A surface that mixes nonpolar side chains with charges and exposed backbone sets a binder two tasks: burying the greasy groups and giving the polar ones partners to replace the water they lose. Here such a surface, formed by strand, loop and helix, belongs to an HPr family phosphocarrier protein from a Christensenellaceae bacterium, and the binder is a nanobody. Every structure and binding effect described here is computed, not measured.

Target: MKETPISIKSLLPFNRQQALRIVSKADNFRAQCLIKSKDGVINAKSVLGLMSLRPGDHRLSCNGVDEEQAHETLLELLSVMLSEK

Starting nanobody: QVQLVESGGGSVQAGGSLRLSCAASGNISNIVAMGWFRQGPGKEREGVASITVDTGTTYYTDSVKGRFTISQDNAKNTIYLQMNSLKPEDTAMYFCAGQLLSYGGLLRPRLVNYWGRGTQVTVSS

Backbone model:
Amino acid sequence: MKETPISIKSLLPFNRQQALRIVSKADNFRAQCLIKSKDGVINAKSVLGLMSLRPGDHRLSCNGVDEEQAHETLLELLSVMLSEK
Amino acid sequence: QVQLVESGGGSVQAGGSLRLSCAASGNISNIVAMGWFRQGPGKEREGVASITVDTGTTYYTDSVKGRFTISQDNAKNTIYLQMNSLKPEDTAMYFCAGQLLSYGGLLRPRLVNYWGRGTQVTVSS
Repeated sequence: MKETPISIKSLLPFNRQQALRIVSKADNFRAQCLIKSKDGVINAKSVLGLMSLRPGDHRLSCNGVDEEQAHETLLELLSVMLSEK
Repeated sequence: QVQLVESGGGSVQAGGSLRLSCAASGNISNIVAMGWFRQGPGKEREGVASITVDTGTTYYTDSVKGRFTISQDNAKNTIYLQMNSLKPEDTAMYFCAGQLLSYGGLLRPRLVNYWGRGTQVTVSS
């Protein structure tokens, strides 16, 4: 399992197009990818899940055979989508 | 738009000190972490120091610990890098960077959302 803290101050929630772009790349990985918050767990492969992500402190967890690549790709996707708002 | 403008670079003798500044302007309220990278001749760009804006938590690469200090002045939207006990191997172009997503540690080039143009630091023996 690859799990790290992440923090996002604003520029959330993602709109549908942003969430779709994240999911389309995340679906290429076998790893289970979760964004864990104090209030619950979001499936990073769910469009509606990603649209529910709010600013704050979270943990990004990827678990599977390709967990390292999935984790790095998701961090990069999250960063890119935040700058495209 | 976000702009990062570095200043304070220059030439110094080994053992000397320099203070770099990076002024941030534009829509900067969303930046969660800022930091400094450097790129020496024939080398890849490397993270030097970073600071988490809201907490003030700092991170350093091992080669600068005890010599370099990152700090911030939120009233001026500026970060600083105090570089003491400079060595010739510190010679590099120094870049300011900003991220919209914080990952507890030094900034990563692939996660940087905003780059400055860089300021040259040259340390002669």

Numbering runs sequentially along each chain, not by an antibody scheme. Initially, the nanobody's CDR1 and CDR2 meet the target's loop at K9 to L11, while CDR3 spans the preceding strand and the helix from E72 to S83. Each variant mutates the working design, the best nanobody so far, and is compared with it.

With V32→T in CDR1 and L100→F in CDR3, predicted association deteriorates sharply. Both new side chains keep their target partners, but the binder's L101 loses target L78 and L82. The larger ring may displace its neighbor, though threonine's added polarity could also contribute.

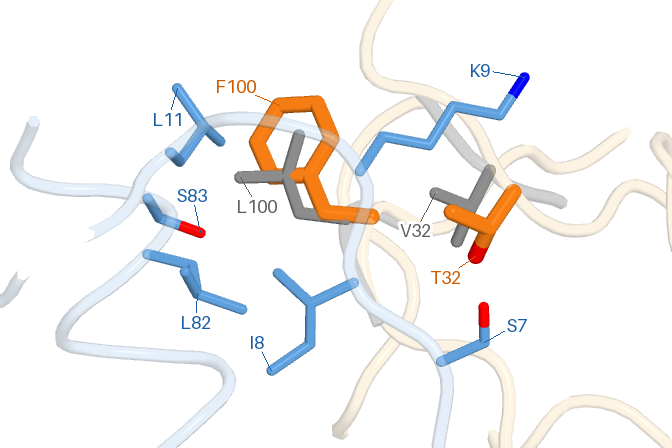
V32→T and L100→F near target I8, K9, L11 and L82, with old side chains gray, new ones orange and target residues blue. The close-ups each come from a single predicted structure, whose polar contacts are dashed; some don't hold up in repeat predictions, and the text doesn't count them.

The CDR3 set L100→F, S102→T, L111→V and N113→D counts as a heavy loser for predicted binding. No reliable pose emerges. The original residues grip both sides of the site, S102 pairing backbones with target S7 while L111 and N113 hydrogen-bond to target S79.

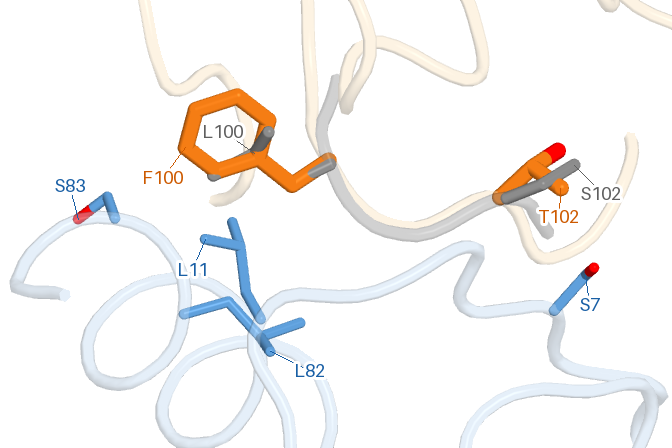
L100→F and S102→T beside target S7, L11, L82 and S83.

For this binder, L100→I, G104→P and R108→Y greatly hinder modelled binding. Isoleucine, branched nearer the backbone than leucine, no longer reaches target L11, and tyrosine gives up the salt bridge to target E72. Proline's packing on target P5 apparently cannot compensate.

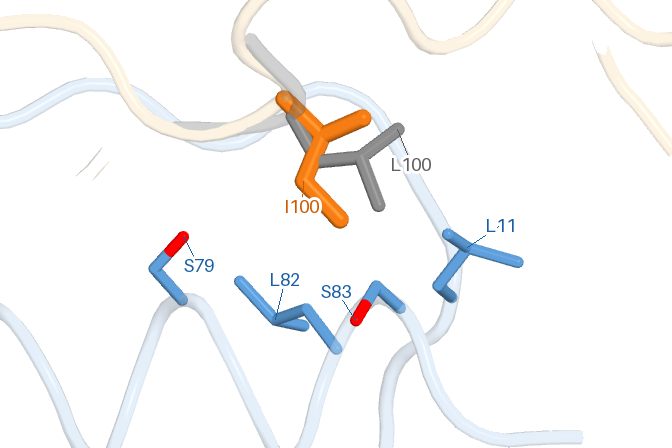
L100→I beside target L11, L82 and S83.

For D54→A in CDR2 with L101→G, the computed verdict is a large loss. The complex has no dependable pose. Alanine cannot form the salt bridge to target K9, and glycine removes the side chain nestled among target I6, I8, L78 and L82. Either could be responsible.

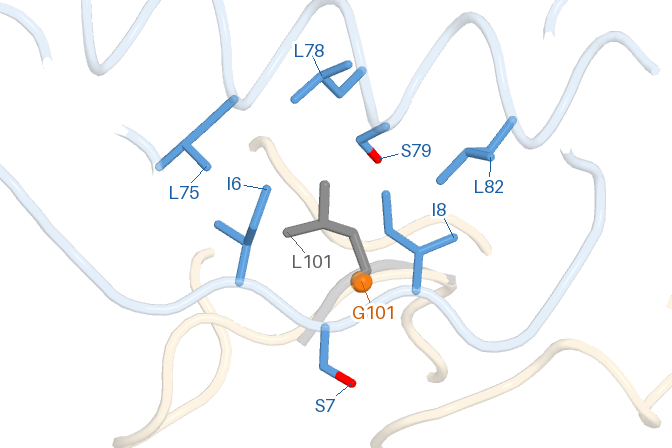
L101→G, overlaid on the earlier pose, near target I6, I8, L78 and L82.

When S29→R, V32→A and R108→K enter the binder, predicted affinity rises. The backbone of R29 hydrogen-bonds to target K9, and the binder's D54 now packs against that lysine too. Alanine relinquishes target I8, and K108 forms no bridge to target E72, so those contacts seem dispensable. This becomes the working design.

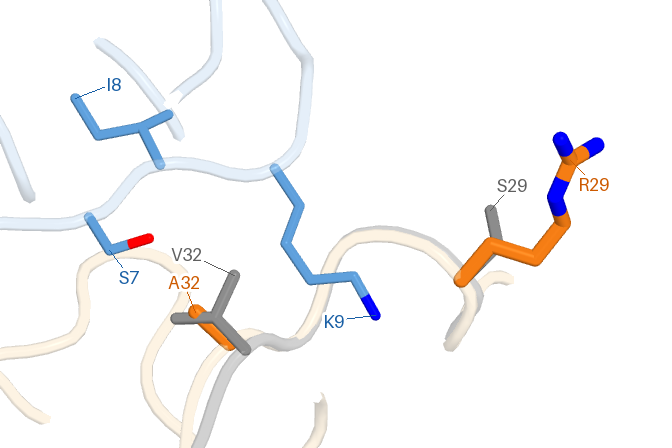
S29→R and V32→A beside target S7, I8 and K9.

With R29→S and A33→M, modelled association seems to hold. Serine makes the same backbone hydrogen bond to target K9, suggesting that arginine's side chain is unnecessary, and methionine finds no lasting partner. The working design stays unchanged.

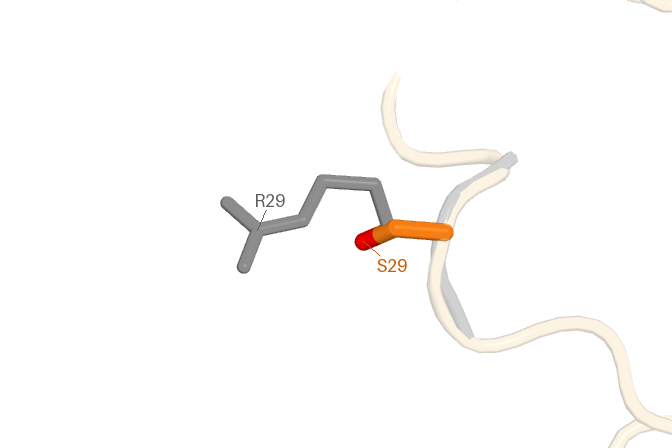
R29→S, with no target residue near enough to draw.

Together, N30→S, Y103→F and L111→E rate as a severe loser for predicted binding. No trustworthy pose remains. N30 ordinarily hydrogen-bonds to target S10, and L111 rests on target L75 and E76, where a glutamate would plausibly suffer both burial and charge repulsion.

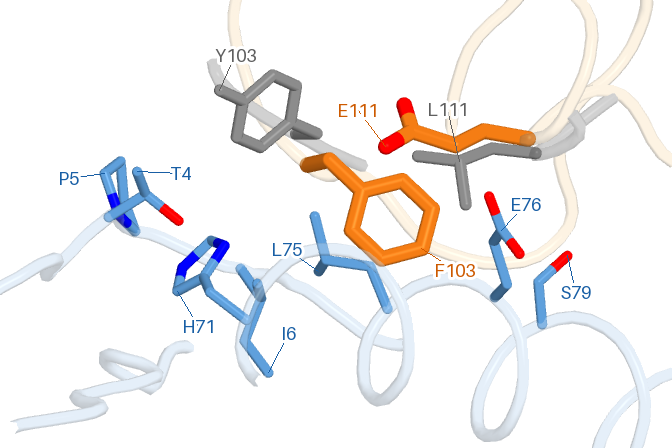
Y103→F and L111→E, overlaid on the earlier pose, near target P5, L75 and E76.

In this binder, Q99→L and Y103→T help computed binding. Tyrosine only grazes target T4 and P5, whereas the compact threonine packs on target L75. That may explain the gain, although L99, without a steady target contact, could act through loop shape. Both mutations are carried forward.

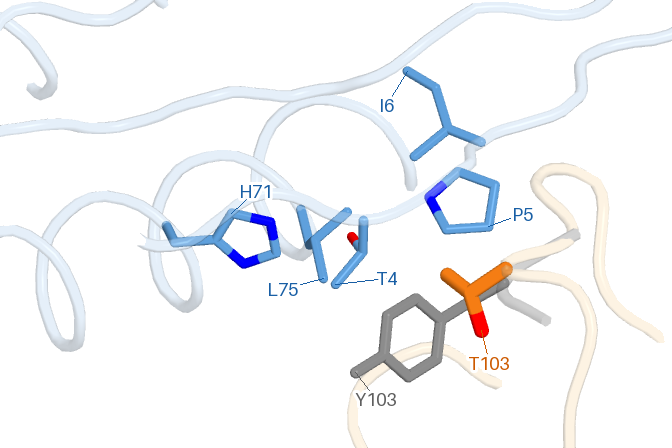
Y103→T near target T4, P5 and L75.

D54→I, L100→P and S102→W receive a predicted verdict of large loss. The pose becomes uncertain. Isoleucine removes the charge facing target K9, while proline and bulky tryptophan could distort the segment that pairs with the target's strand.

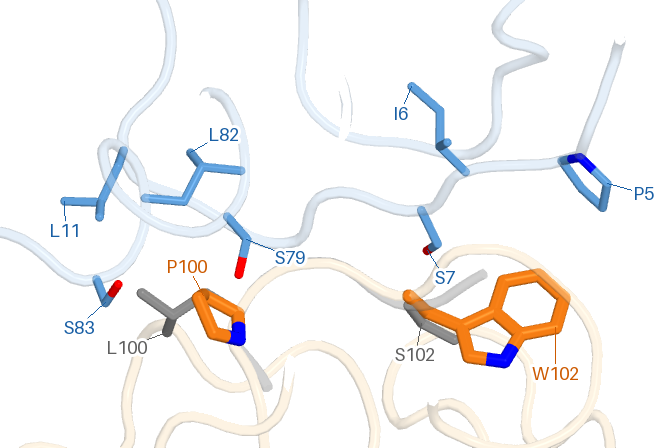
L100→P and S102→W near target S7, L11, L82 and S83.

Put L100→P, T103→Y and R110→N into the binder, and expected affinity falls steeply. Proline keeps target L82 but loses L11 and S83. Asparagine replaces the salt bridge to target E76 with a hydrogen bond. Tyrosine still packs on target L75, so that contact alone does not explain the earlier gain with threonine.

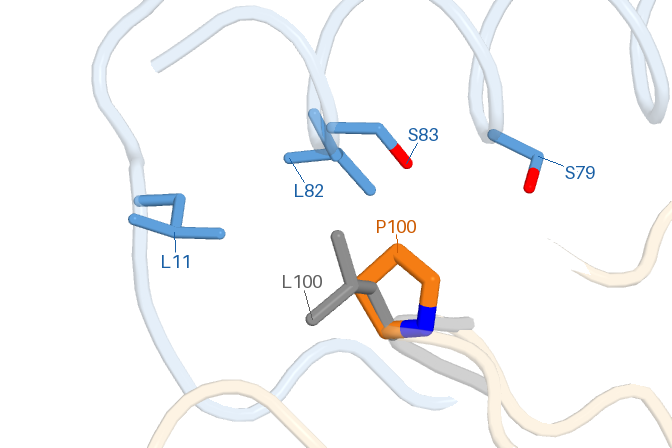
L100→P beside target L11, L82 and S83.

With R29→S, A33→M, G104→V and L106→I, predicted association improves. I106 packs on target T4 and L75, where leucine has no steady contact, and V104 brushes target P5. The binder's L101 shifts from target L78 and L82 toward L75. Because the first two mutations were neutral together earlier, the CDR3 pair is the likelier cause. All four enter the working design.

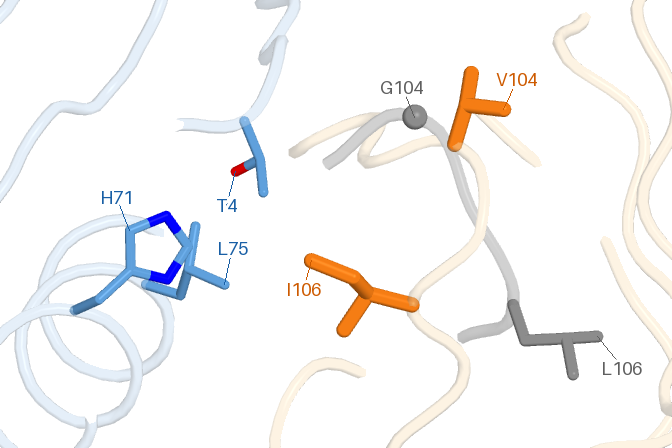
G104→V and L106→I near target T4, H71 and L75, with the old binder overlaid on the new pose.

S29→R, L101→F, S102→M and R110→A amount to a major loser for modelled binding. Phenylalanine lies along the target's helix at L75, S79 and L82, abandoning strand residues I6 and I8. M102 preserves the backbone pairing and A110 still touches target E76, which makes the ring a reasonable suspect.

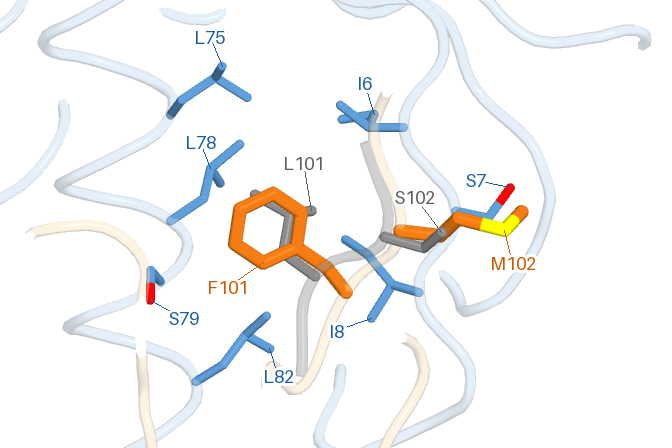
L101→F and S102→M near target I6, S7, I8, L75 and L82.

Here, L100→Q, L101→I and K108→R strongly hinder predicted binding. Isoleucine packs broadly, and arginine bridges to target E72 and E76. Yet polar glutamine loses target L11 and S83, and the binder's S29 and N30 release the target's loop. Extra helix contacts apparently cannot replace that hold.

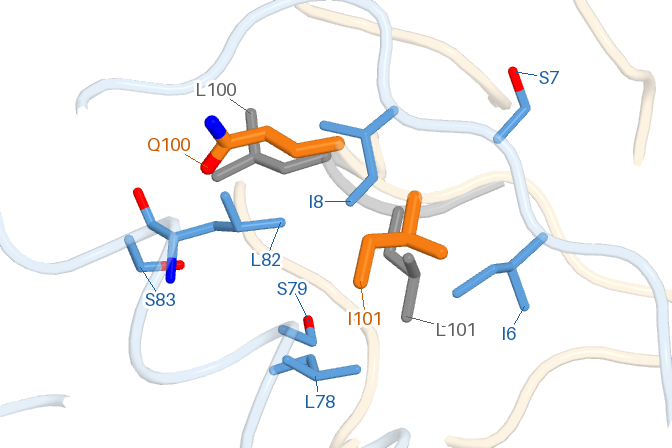
L100→Q and L101→I near target I6, I8, L78, L82 and S83.

For I31→M, K108→R, L111→T and N113→S, the computed verdict is a large loss. M31 gains a backbone hydrogen bond to target K9, and R108 bridges to target E76. However, threonine loses target L75, and neither shortened residue hydrogen-bonds to target S79, probably loosening the grip on the helix.

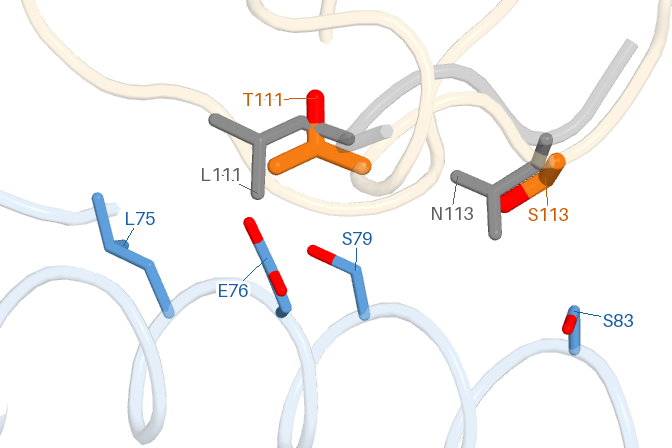
L111→T and N113→S beside target L75, E76, S79 and S83.

When the binder takes D54→T, L101→Y, S102→N and K108→T, predicted affinity drops sharply. No convincing pose is found, so causes remain speculative. The charge partner for target K9 disappears, and a large ring with a polar tip must fit a nonpolar groove.

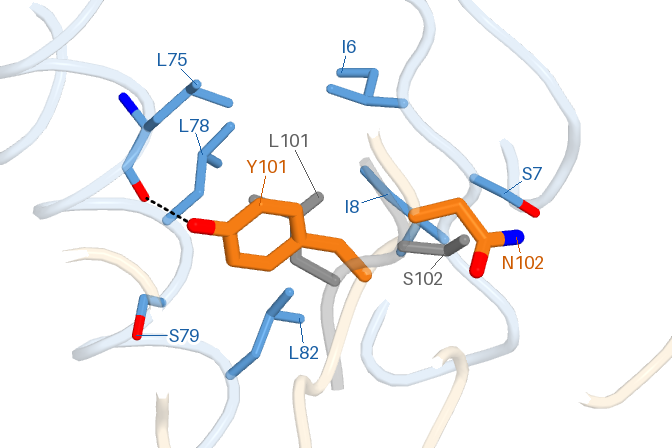
L101→Y and S102→N near target I6, S7, I8 and L75.

With R110→N and L111→A, modelled association deteriorates. Both residues still touch target E76, and A111 keeps its backbone hydrogen bond to target S79, perhaps limiting the damage. But alanine falls short of target L75, which also loses the binder's I106.

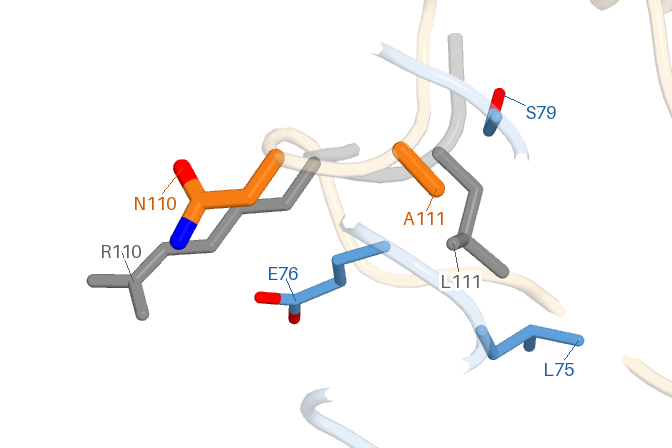
R110→N and L111→A beside target L75, E76 and S79.

N30→Y, D54→S and R110→Y count as a loser for predicted binding. The tyrosines pack against the target, Y30 on S10 and L11, and Y110 on E72 and E76. Gone are the hydrogen bond to target S10 and the salt bridge to target K9, suggesting that added bulk poorly replaces matched polar groups.

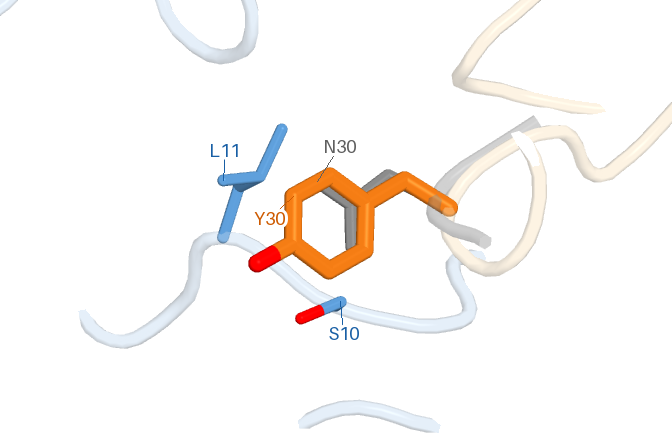
N30→Y beside target S10 and L11.

The best design overall is thus the one established by R29→S, A33→M, G104→V and L106→I. It differs from the start by V32→A, A33→M, Q99→L, Y103→T, G104→V, L106→I and R108→K, and is predicted to bind far better, with a confidently modelled interface.

Final nanobody: QVQLVESGGGSVQAGGSLRLSCAASGNISNIAMMGWFRQGPGKEREGVASITVDTGTTYYTDSVKGRFTISQDNAKNTIYLQMNSLKPEDTAMYFCAGLLLSTVGILKPRLVNYWGRGTQVTVSS

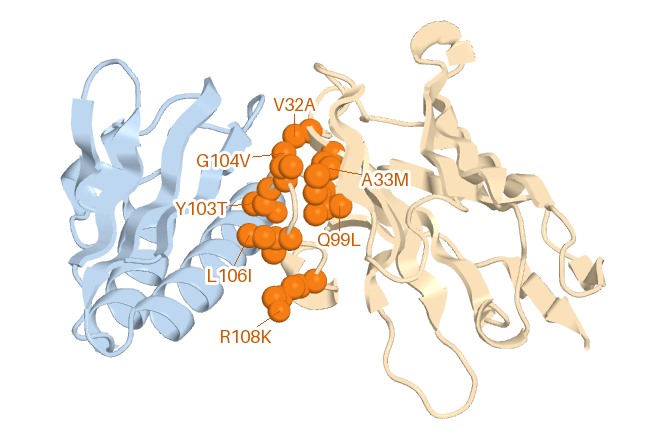
The final complex, target pale blue and binder pale orange, with side chains that differ from the start as orange spheres.

The predictions favor a core of binder leucines: L100 against target L11, L82 and S83, L101 between target I6, I8 and L75, and L111 on target L75 and E76. Every variant replacing one of them fares worse, though each also carries other mutations. Compact side chains such as the binder's T103 and I106 appear to extend this core around target L75.

Around it, the models prefer specific polar partners: the binder's D54 for target K9, N30 for target S10, S102 pairing backbones with target S7, and N113 for target S79. They also favor keeping the binder's R110 against target E76, while a salt bridge to target E72 looks optional. They argue against putting rings, prolines, polar groups or shorter side chains in place of the core leucines, and against trading the hold on the target's loop for more contacts on its helix.